# Fitting a minibinder to a Clostridia kinase

The surface this binder covers is a patch of short strands and neighbouring loops on a kinase from Clostridia, where hydrophobic side chains mix with charged ones and exposed backbone. The binder, a 94-residue miniprotein, meets it mainly with its helix and fifth strand. All structures and outcomes here are model predictions, and experiments might show something different.

Target sequence: MRLQTVQDALNQKNIRFEYTEEDGCGSLDFMFRGLKFHVWEYHDGVWGAETNIYEAGRSEDIEGDYEEKIAGEILSWPDMINN

Starting binder: DITFRLKVINPPAEVELALTAEEEIENGEPVYVLTLTVNGKEFILPGDADAKGVYRDFGFDFVDAIRKVTGYNPVVDVTEKDGRVTYTVEFPDN

Predicted complex (target, then binder):
Amino acid sequence: MRLQTVQDALNQKNIRFEYTEEDGCGSLDFMFRGLKFHVWEYHDGVWGAETNIYEAGRSEDIEGDYEEKIAGEILSWPDMINN
Amino acid sequence: DITFRLKVINPPAEVELALTAEEEIENGEPVYVLTLTVNGKEFILPGDADAKGVYRDFGFDFVDAIRKVTGYNPVVDVTEKDGRVTYTVEFPDN
């Protein structure tokens, strides 16, 4: 099971998600405040993830410490937004 | 230029949604003023000069407006392709 750091962040925020895995790459799909988000791993010589958590409606590729960066963004989401 | 579209899936009979967009120029740059109408009540969603935040802010305000007027909690998916932003609003079983 991959993207564990991101899954841990989602669990800390009590955000339900769907995890799938294909060809050794993990994928997360979830909702927050009624919007759909995704984190989709890829490996084409380097590891990275395609995600729209920074800007709904536009996906971007994050490389390097992508799990830490993505998890950090999710953890920054205020609980009050859920109200 | 960016265009905006609304797609509504499985709307409850008492819910009517419409989306209109108007382009304005701010400091020589286009900004977009979106008006969401929910059962005849208009919500002007802010056009933000910060392009990175524009779609996300619109998305949350969009959901909040529908929830406030109707009491339903739809799922909203925001997608962009070739300068067209589509808000897909899906109402699950109510």

Each variant edits the parent sequence, meaning the best binder so far, and is compared with it.

## A51V, R56M, V63I and V75A

What do A51V in a loop, R56M and V63I in the helix, and V75A in the fifth strand do together? The variant ranks lower, with no reliable placement on the target. The parent's Arg56 hydrogen-bonds to the backbone of target Ile53 and forms a salt bridge with target Glu73, which methionine cannot reproduce. The binder valines against target Gly34, Met31 and Lys36 also change size, so the cause is unresolved.

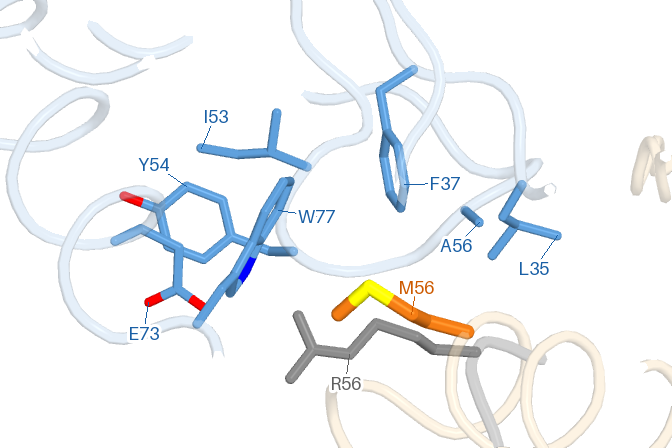
R56M near target Ile53 and Glu73, with the old side chain in gray, the new in orange and target residues in blue. These views use one predicted model apiece and draw its polar contacts as dashes; the discussion ignores those that don't recur across predictions.

## V76T

How does V76T, in the fifth strand, fare? It underperforms in silico, and its binding mode is uncertain. Binder Val76 makes backbone hydrogen bonds with target Gly34 and Lys36 and rests against target Leu35. Threonine has a similar shape, but its hydroxyl probably suits that hydrophobic neighbour less well than a methyl group.

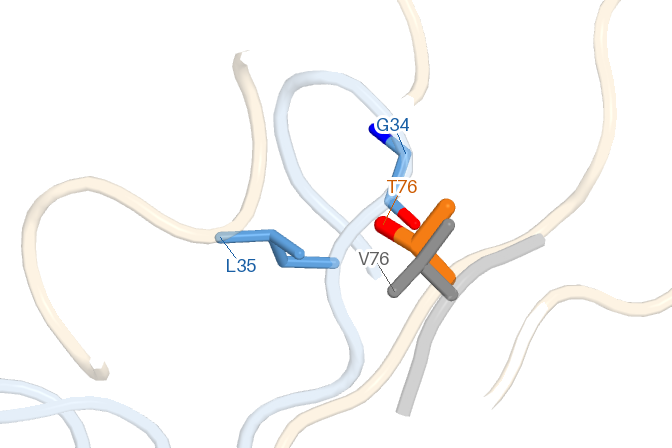
V76T laid onto the parent's pose, beside target Gly34 and Leu35.

## I2E, Y55P, D64E and R67Q

What follows from loop edit I2E with helix edits Y55P, D64E and R67Q? The predicted effect is negative, and no dependable pose emerges. Binder Tyr55 lies against target Glu55 and Arg58, hydrogen-bonding to the latter; proline removes that ring and may distort the helix. D64E also lengthens the salt-bridge partner of target Arg33, so blame cannot be assigned.

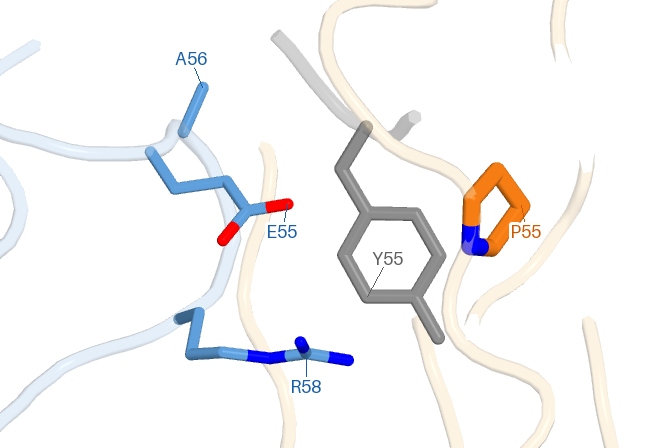
Y55P near target Glu55, Ala56 and Arg58.

## R56K, G59R and R67F

Where do the helix edits R56K, G59R and R67F leave the design? It comes out behind in the prediction, without a trustworthy pose. Lysine keeps the charge that pairs binder Arg56 with target Glu73, but changes its geometry. Binder Gly59 just grazes target Leu35, so an arginine there may lack room.

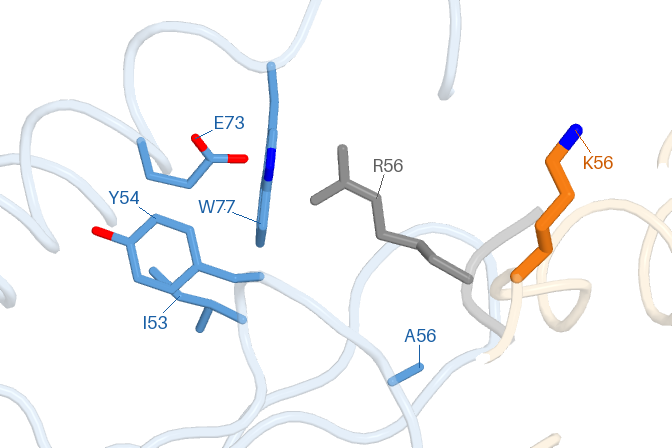
R56K laid onto the parent's pose, near target Ile53 and Glu73.

## V78I

What is the effect of V78I in the fifth strand? The variant ranks higher and becomes the parent sequence. Like valine, isoleucine sits against target Ala56 and Gly57 and keeps a backbone hydrogen bond to Gly57. With the partners unchanged, the extra carbon may simply fill the space beside these small residues better.

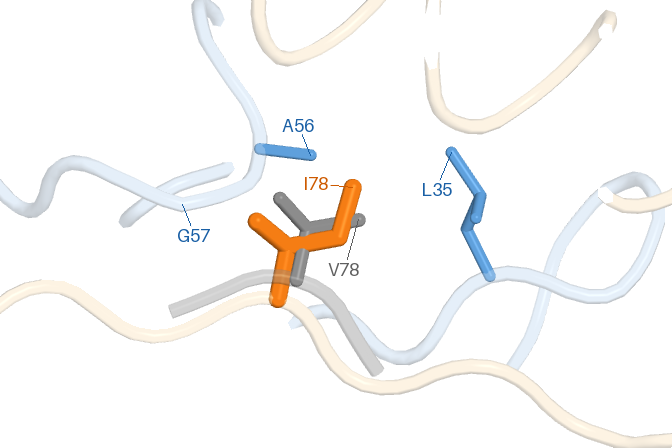
V78I beside target Leu35, Ala56 and Gly57.

## Y55R, R56N, V63A and V76P

What happens with Y55R, R56N and V63A in the helix and V76P in the fifth strand? The variant falls far behind in the prediction and cannot be placed reliably. Proline lacks the backbone NH that binder Val76 offers for pairing with the target, making it a likely culprit. However, Y55R also brings positive charge near target Arg58, and R56N removes the partner of target Glu73.

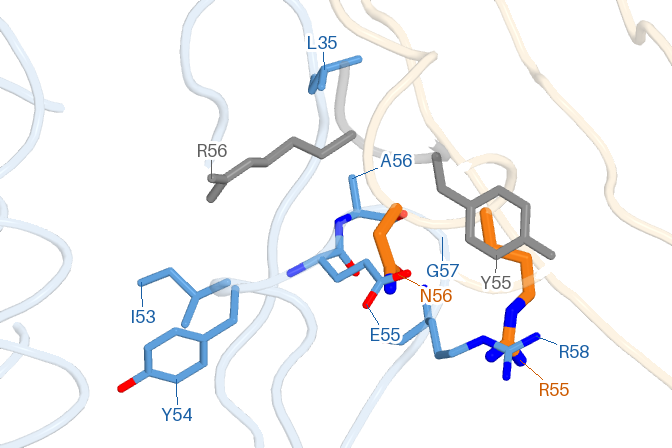
R56N and Y55R laid onto the parent's pose, near target Glu55, Ala56 and Arg58.

## F60V, V63Q, V75D and D77G

How do helix edits F60V and V63Q combine with strand edits V75D and D77G? They rank far lower, leaving the pose unresolved. Binder Phe60 nestles among target Phe32, Arg33, Leu35 and Phe37, more surface than valine could likely cover. V75D puts charge beside target Met31, V63Q makes the contact with target Gly34 polar, and D77G removes a side chain from beside target Lys36. Any could contribute.

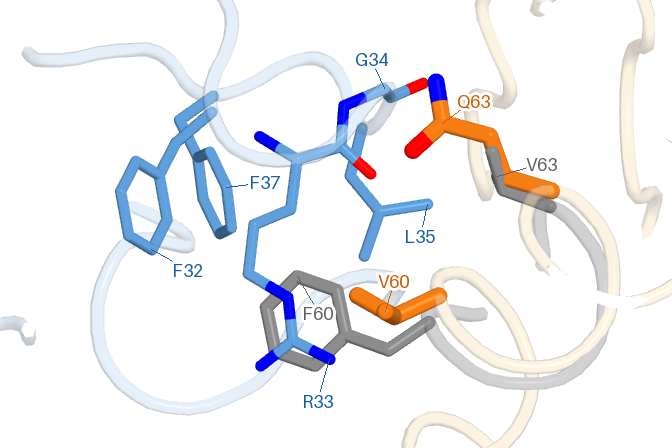
F60V and V63Q laid onto the parent's pose, against target Phe32, Arg33, Gly34 and Leu35.

## D64S

What does the helix edit D64S do? Its predicted effect is negative, and the binder's position becomes doubtful. Binder Asp64 forms a salt bridge with target Arg33, which short, neutral serine cannot replace. As the edit stands alone, it suggests that this charge pair helps hold the helix in place.

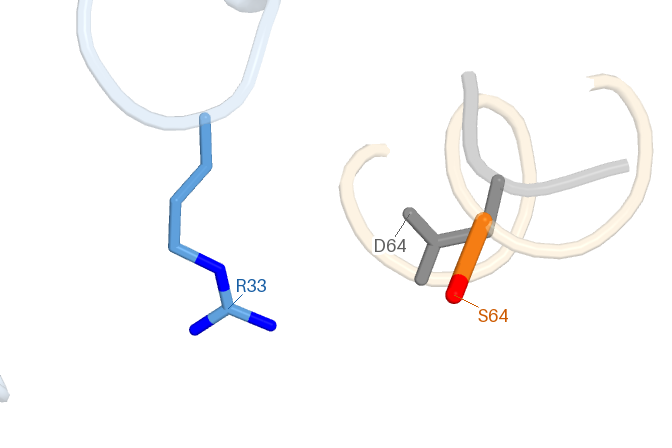
D64S beside target Arg33.

## R56Y, F60S and E80Q

How does the binder respond to R56Y and F60S in the helix and E80Q in the fifth strand? It underperforms badly in silico, with no credible pose. Serine strips binder position 60 of the ring that covers target Phe32 and Leu35, plausibly the main loss. R56Y also swaps the partner of target Glu73 for a bulky ring, while binder Glu80 has only a glancing contact to lose.

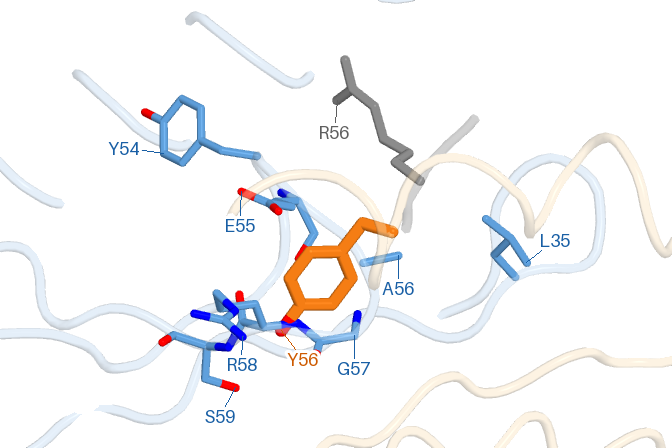
R56Y laid onto the parent's pose, near target Leu35, Glu55 and Ala56.

## Y55F

What comes of Y55F in the helix? The variant ranks about level, so the parent sequence stays. Either ring leans on target Arg58, and the tyrosine in this parent no longer hydrogen-bonds to it. The hydroxyl appears to add little here.

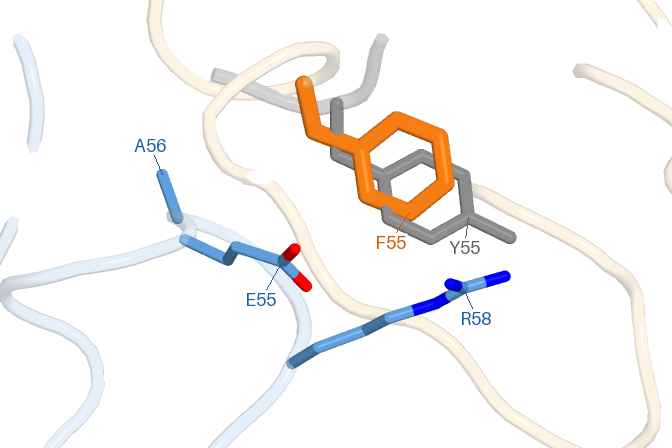
Y55F near target Glu55, Ala56 and Arg58.

## E24K, R56A and F60Y

What about E24K in the second strand with R56A and F60Y in the helix? The variant comes out ahead in the prediction, and all three edits are kept. Binder Tyr60 preserves aromatic packing on target Phe32, Arg33 and Leu35, though not Phe37. Binder Ala56 gives up the bridge to target Glu73 and only skims the surface, while binder Lys24 has no lasting contact. The gain cannot be traced to one edit, but that bridge is evidently dispensable in this setting.

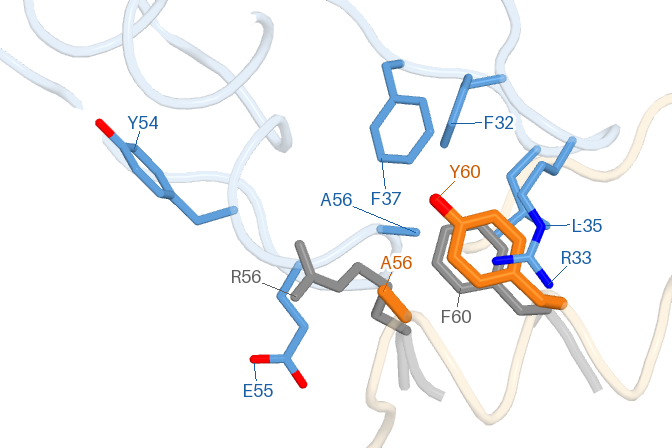
F60Y and R56A near target Phe32, Arg33, Leu35 and Ala56.

## Y55F on the updated parent

How does Y55F fare in this new background? It outperforms the parent in silico and is carried forward. Both rings merely brush target Glu55, but elsewhere binder Glu80 gains a salt bridge with target Arg58. The benefit may therefore be indirect, and the same edit can evidently behave differently once its neighbours change.

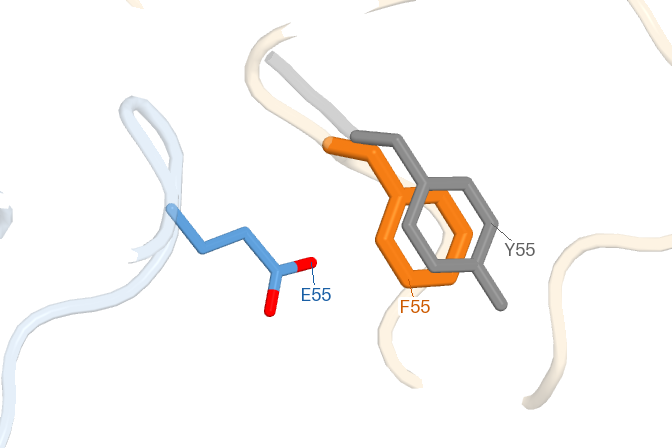
Y55F beside target Glu55.

## G53N, F62M and K68E

What results from loop edit G53N with helix edits F62M and K68E? The predicted effect is positive, and all three join the parent sequence. Where glycine made no steady contact, binder Asn53 hydrogen-bonds to the backbone of target Tyr54 and Ala56 and rests on target Glu55. Binder Ile78 also reaches target Leu35, and binder Glu80 gains packing and a backbone hydrogen bond with target Gly57. An amide suits exposed loop backbone, and the other edited residues stay off the target, so asparagine is the likeliest contributor, though it is not tested alone.

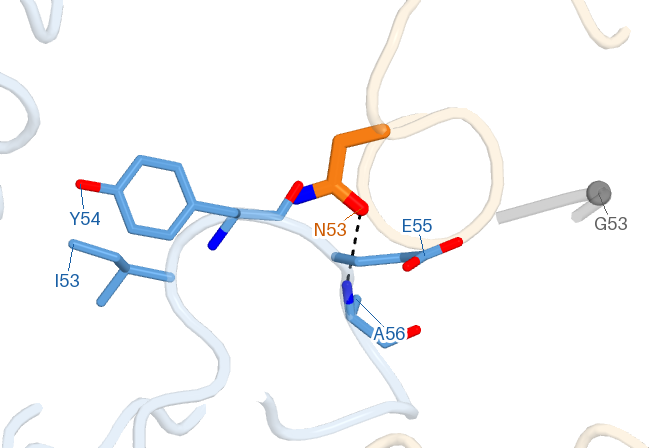
G53N near target Tyr54, Glu55 and Ala56, with the old binder laid onto the new pose.

## R5E, E29K, F43H and A51S

How do strand edits R5E, E29K and F43H fare with loop edit A51S? The variant ranks higher and takes over as the parent sequence. None of these positions contacts the target steadily, before or after. The salt bridge from binder Asp64 to target Arg33, which had lapsed, reappears, but the contacts do not reveal why.

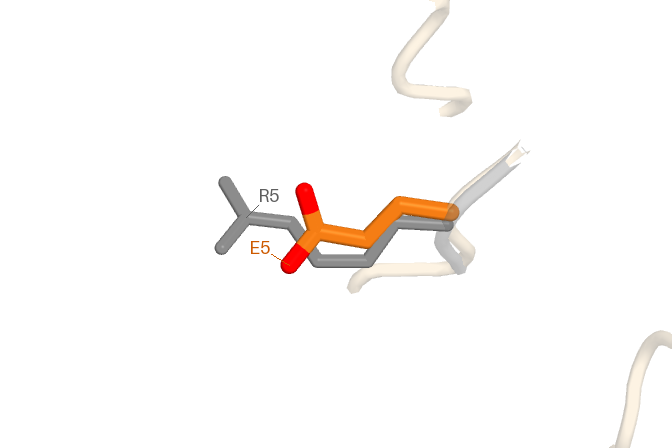
R5E, with no target residue close enough to draw.

## F55Y, V75G and E90R

What do F55Y in the helix, V75G in the fifth strand and E90R in the sixth produce? The variant comes out far behind in the prediction. Binder Val75 lies against target Met31 and Lys36, whereas glycine only grazes Met31 and Gly34 and may loosen the strand. E90R breaks the parent's salt bridge with target Lys36 by reversing the charge. Position 55 stays marginal with either ring, so the other two edits are the stronger suspects.

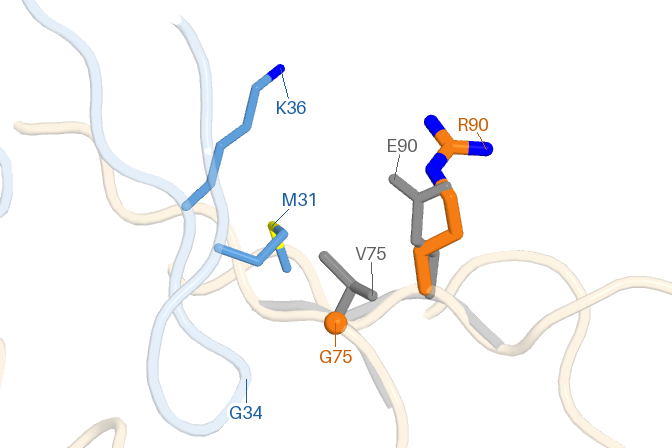
V75G and E90R near target Met31, Gly34 and Lys36.

## R67Y

Where does the helix edit R67Y land? It ranks much lower. Neither arginine nor tyrosine holds a steady target contact here, although the bridge between binder Glu90 and target Lys36 disappears. An indirect shift is possible, but the contacts do not account for so large a drop.

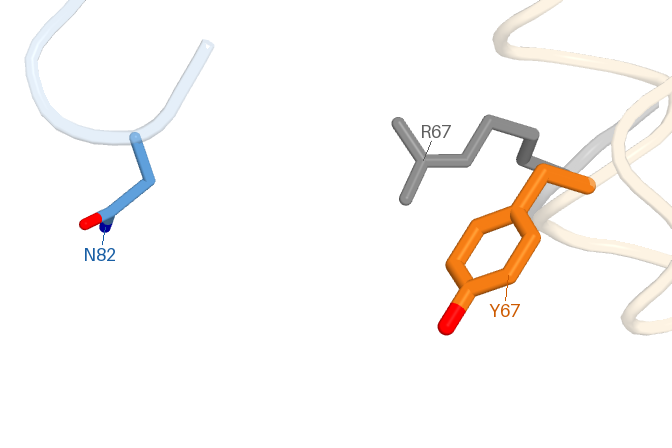
R67Y near target Asn82.

## E14D

What is the effect of E14D in a binder loop? The variant underperforms in silico. The edit shortens an acidic side chain that has no stable target contact in either form. Binder Glu90 again loses its bridge to target Lys36, which may contribute, though the link is unexplained.

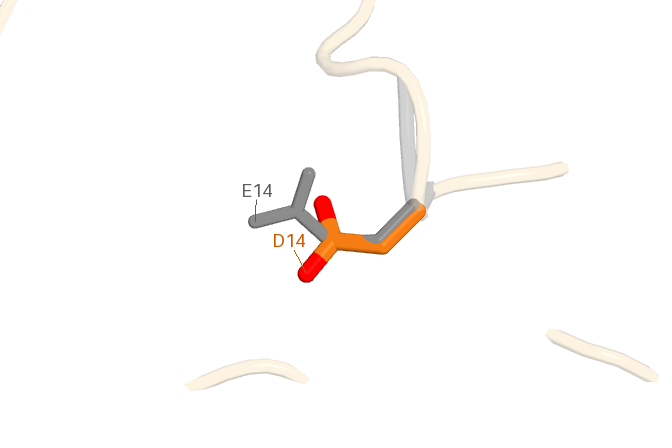
E14D, with no target residue near enough to show.

## Y60D

How does Y60D in the helix fare? Its predicted effect is strongly negative, and no convincing pose remains. Binder Tyr60 covers target Phe32, Arg33 and Leu35. Aspartate could in principle pair with the arginine, but it is small and charged beside two hydrophobic residues. This lone edit supports the inference that the site needs a ring, as the variants containing F60V and F60S also suggest.

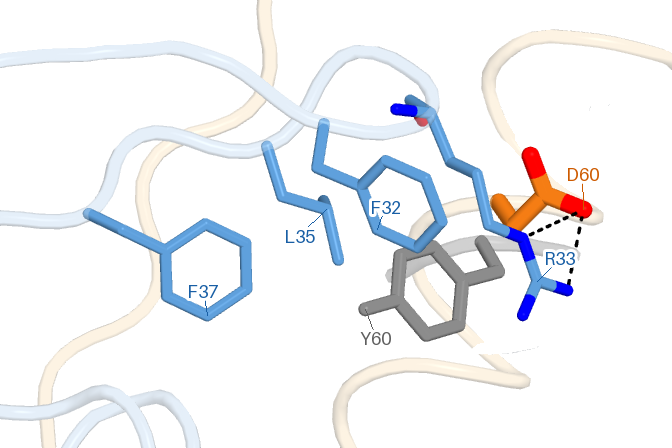
Y60D among target Phe32, Arg33, Leu35 and Phe37.

## The resulting design

The best design is the parent sequence established by R5E, E29K, F43H and A51S, which also carries V78I, E24K, R56A, F60Y, Y55F, G53N, F62M and K68E. It ranks far higher than the start, and its interface is predicted with confidence.

Final binder: DITFELKVINPPAEVELALTAEEKIENGKPVYVLTLTVNGKEHILPGDADSKNVFADFGYDMVDAIREVTGYNPVVDITEKDGRVTYTVEFPDN

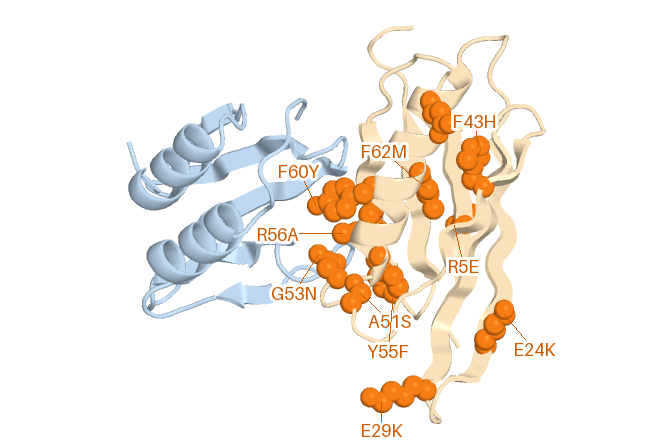
The final complex, with the target in pale blue, the binder in pale orange and side chains that differ from the start as orange spheres.

## What this target wants from a binder

The predictions favor an aromatic ring at binder position 60, over target Phe32, Arg33 and Leu35, with Val63 nearby against target Gly34. They also favor a fifth strand that pairs its backbone with target Gly34, Lys36 and Gly57. Along it, binder Val75, Val76 and Ile78 supply branched hydrophobic side chains for target Met31, Leu35 and Ala56, and binder Asp77 lies against target Lys36.

Around this core, the favored design places acids opposite the target's basic residues: Asp64 with Arg33, Glu80 with Arg58, and Glu90 with Lys36. Binder Asn53 offers an amide to the target's loop backbone, while position 56 can be as small as alanine.

The predictions argue against small or charged residues at binder position 60, a polar residue at 76, and loss of the acid at 64. Proline or glycine in the pairing strand and a positive charge at 90 also look risky, though they are tested only alongside other edits. Even positions without steady contacts, such as 14 and 67, cannot be assumed free to change.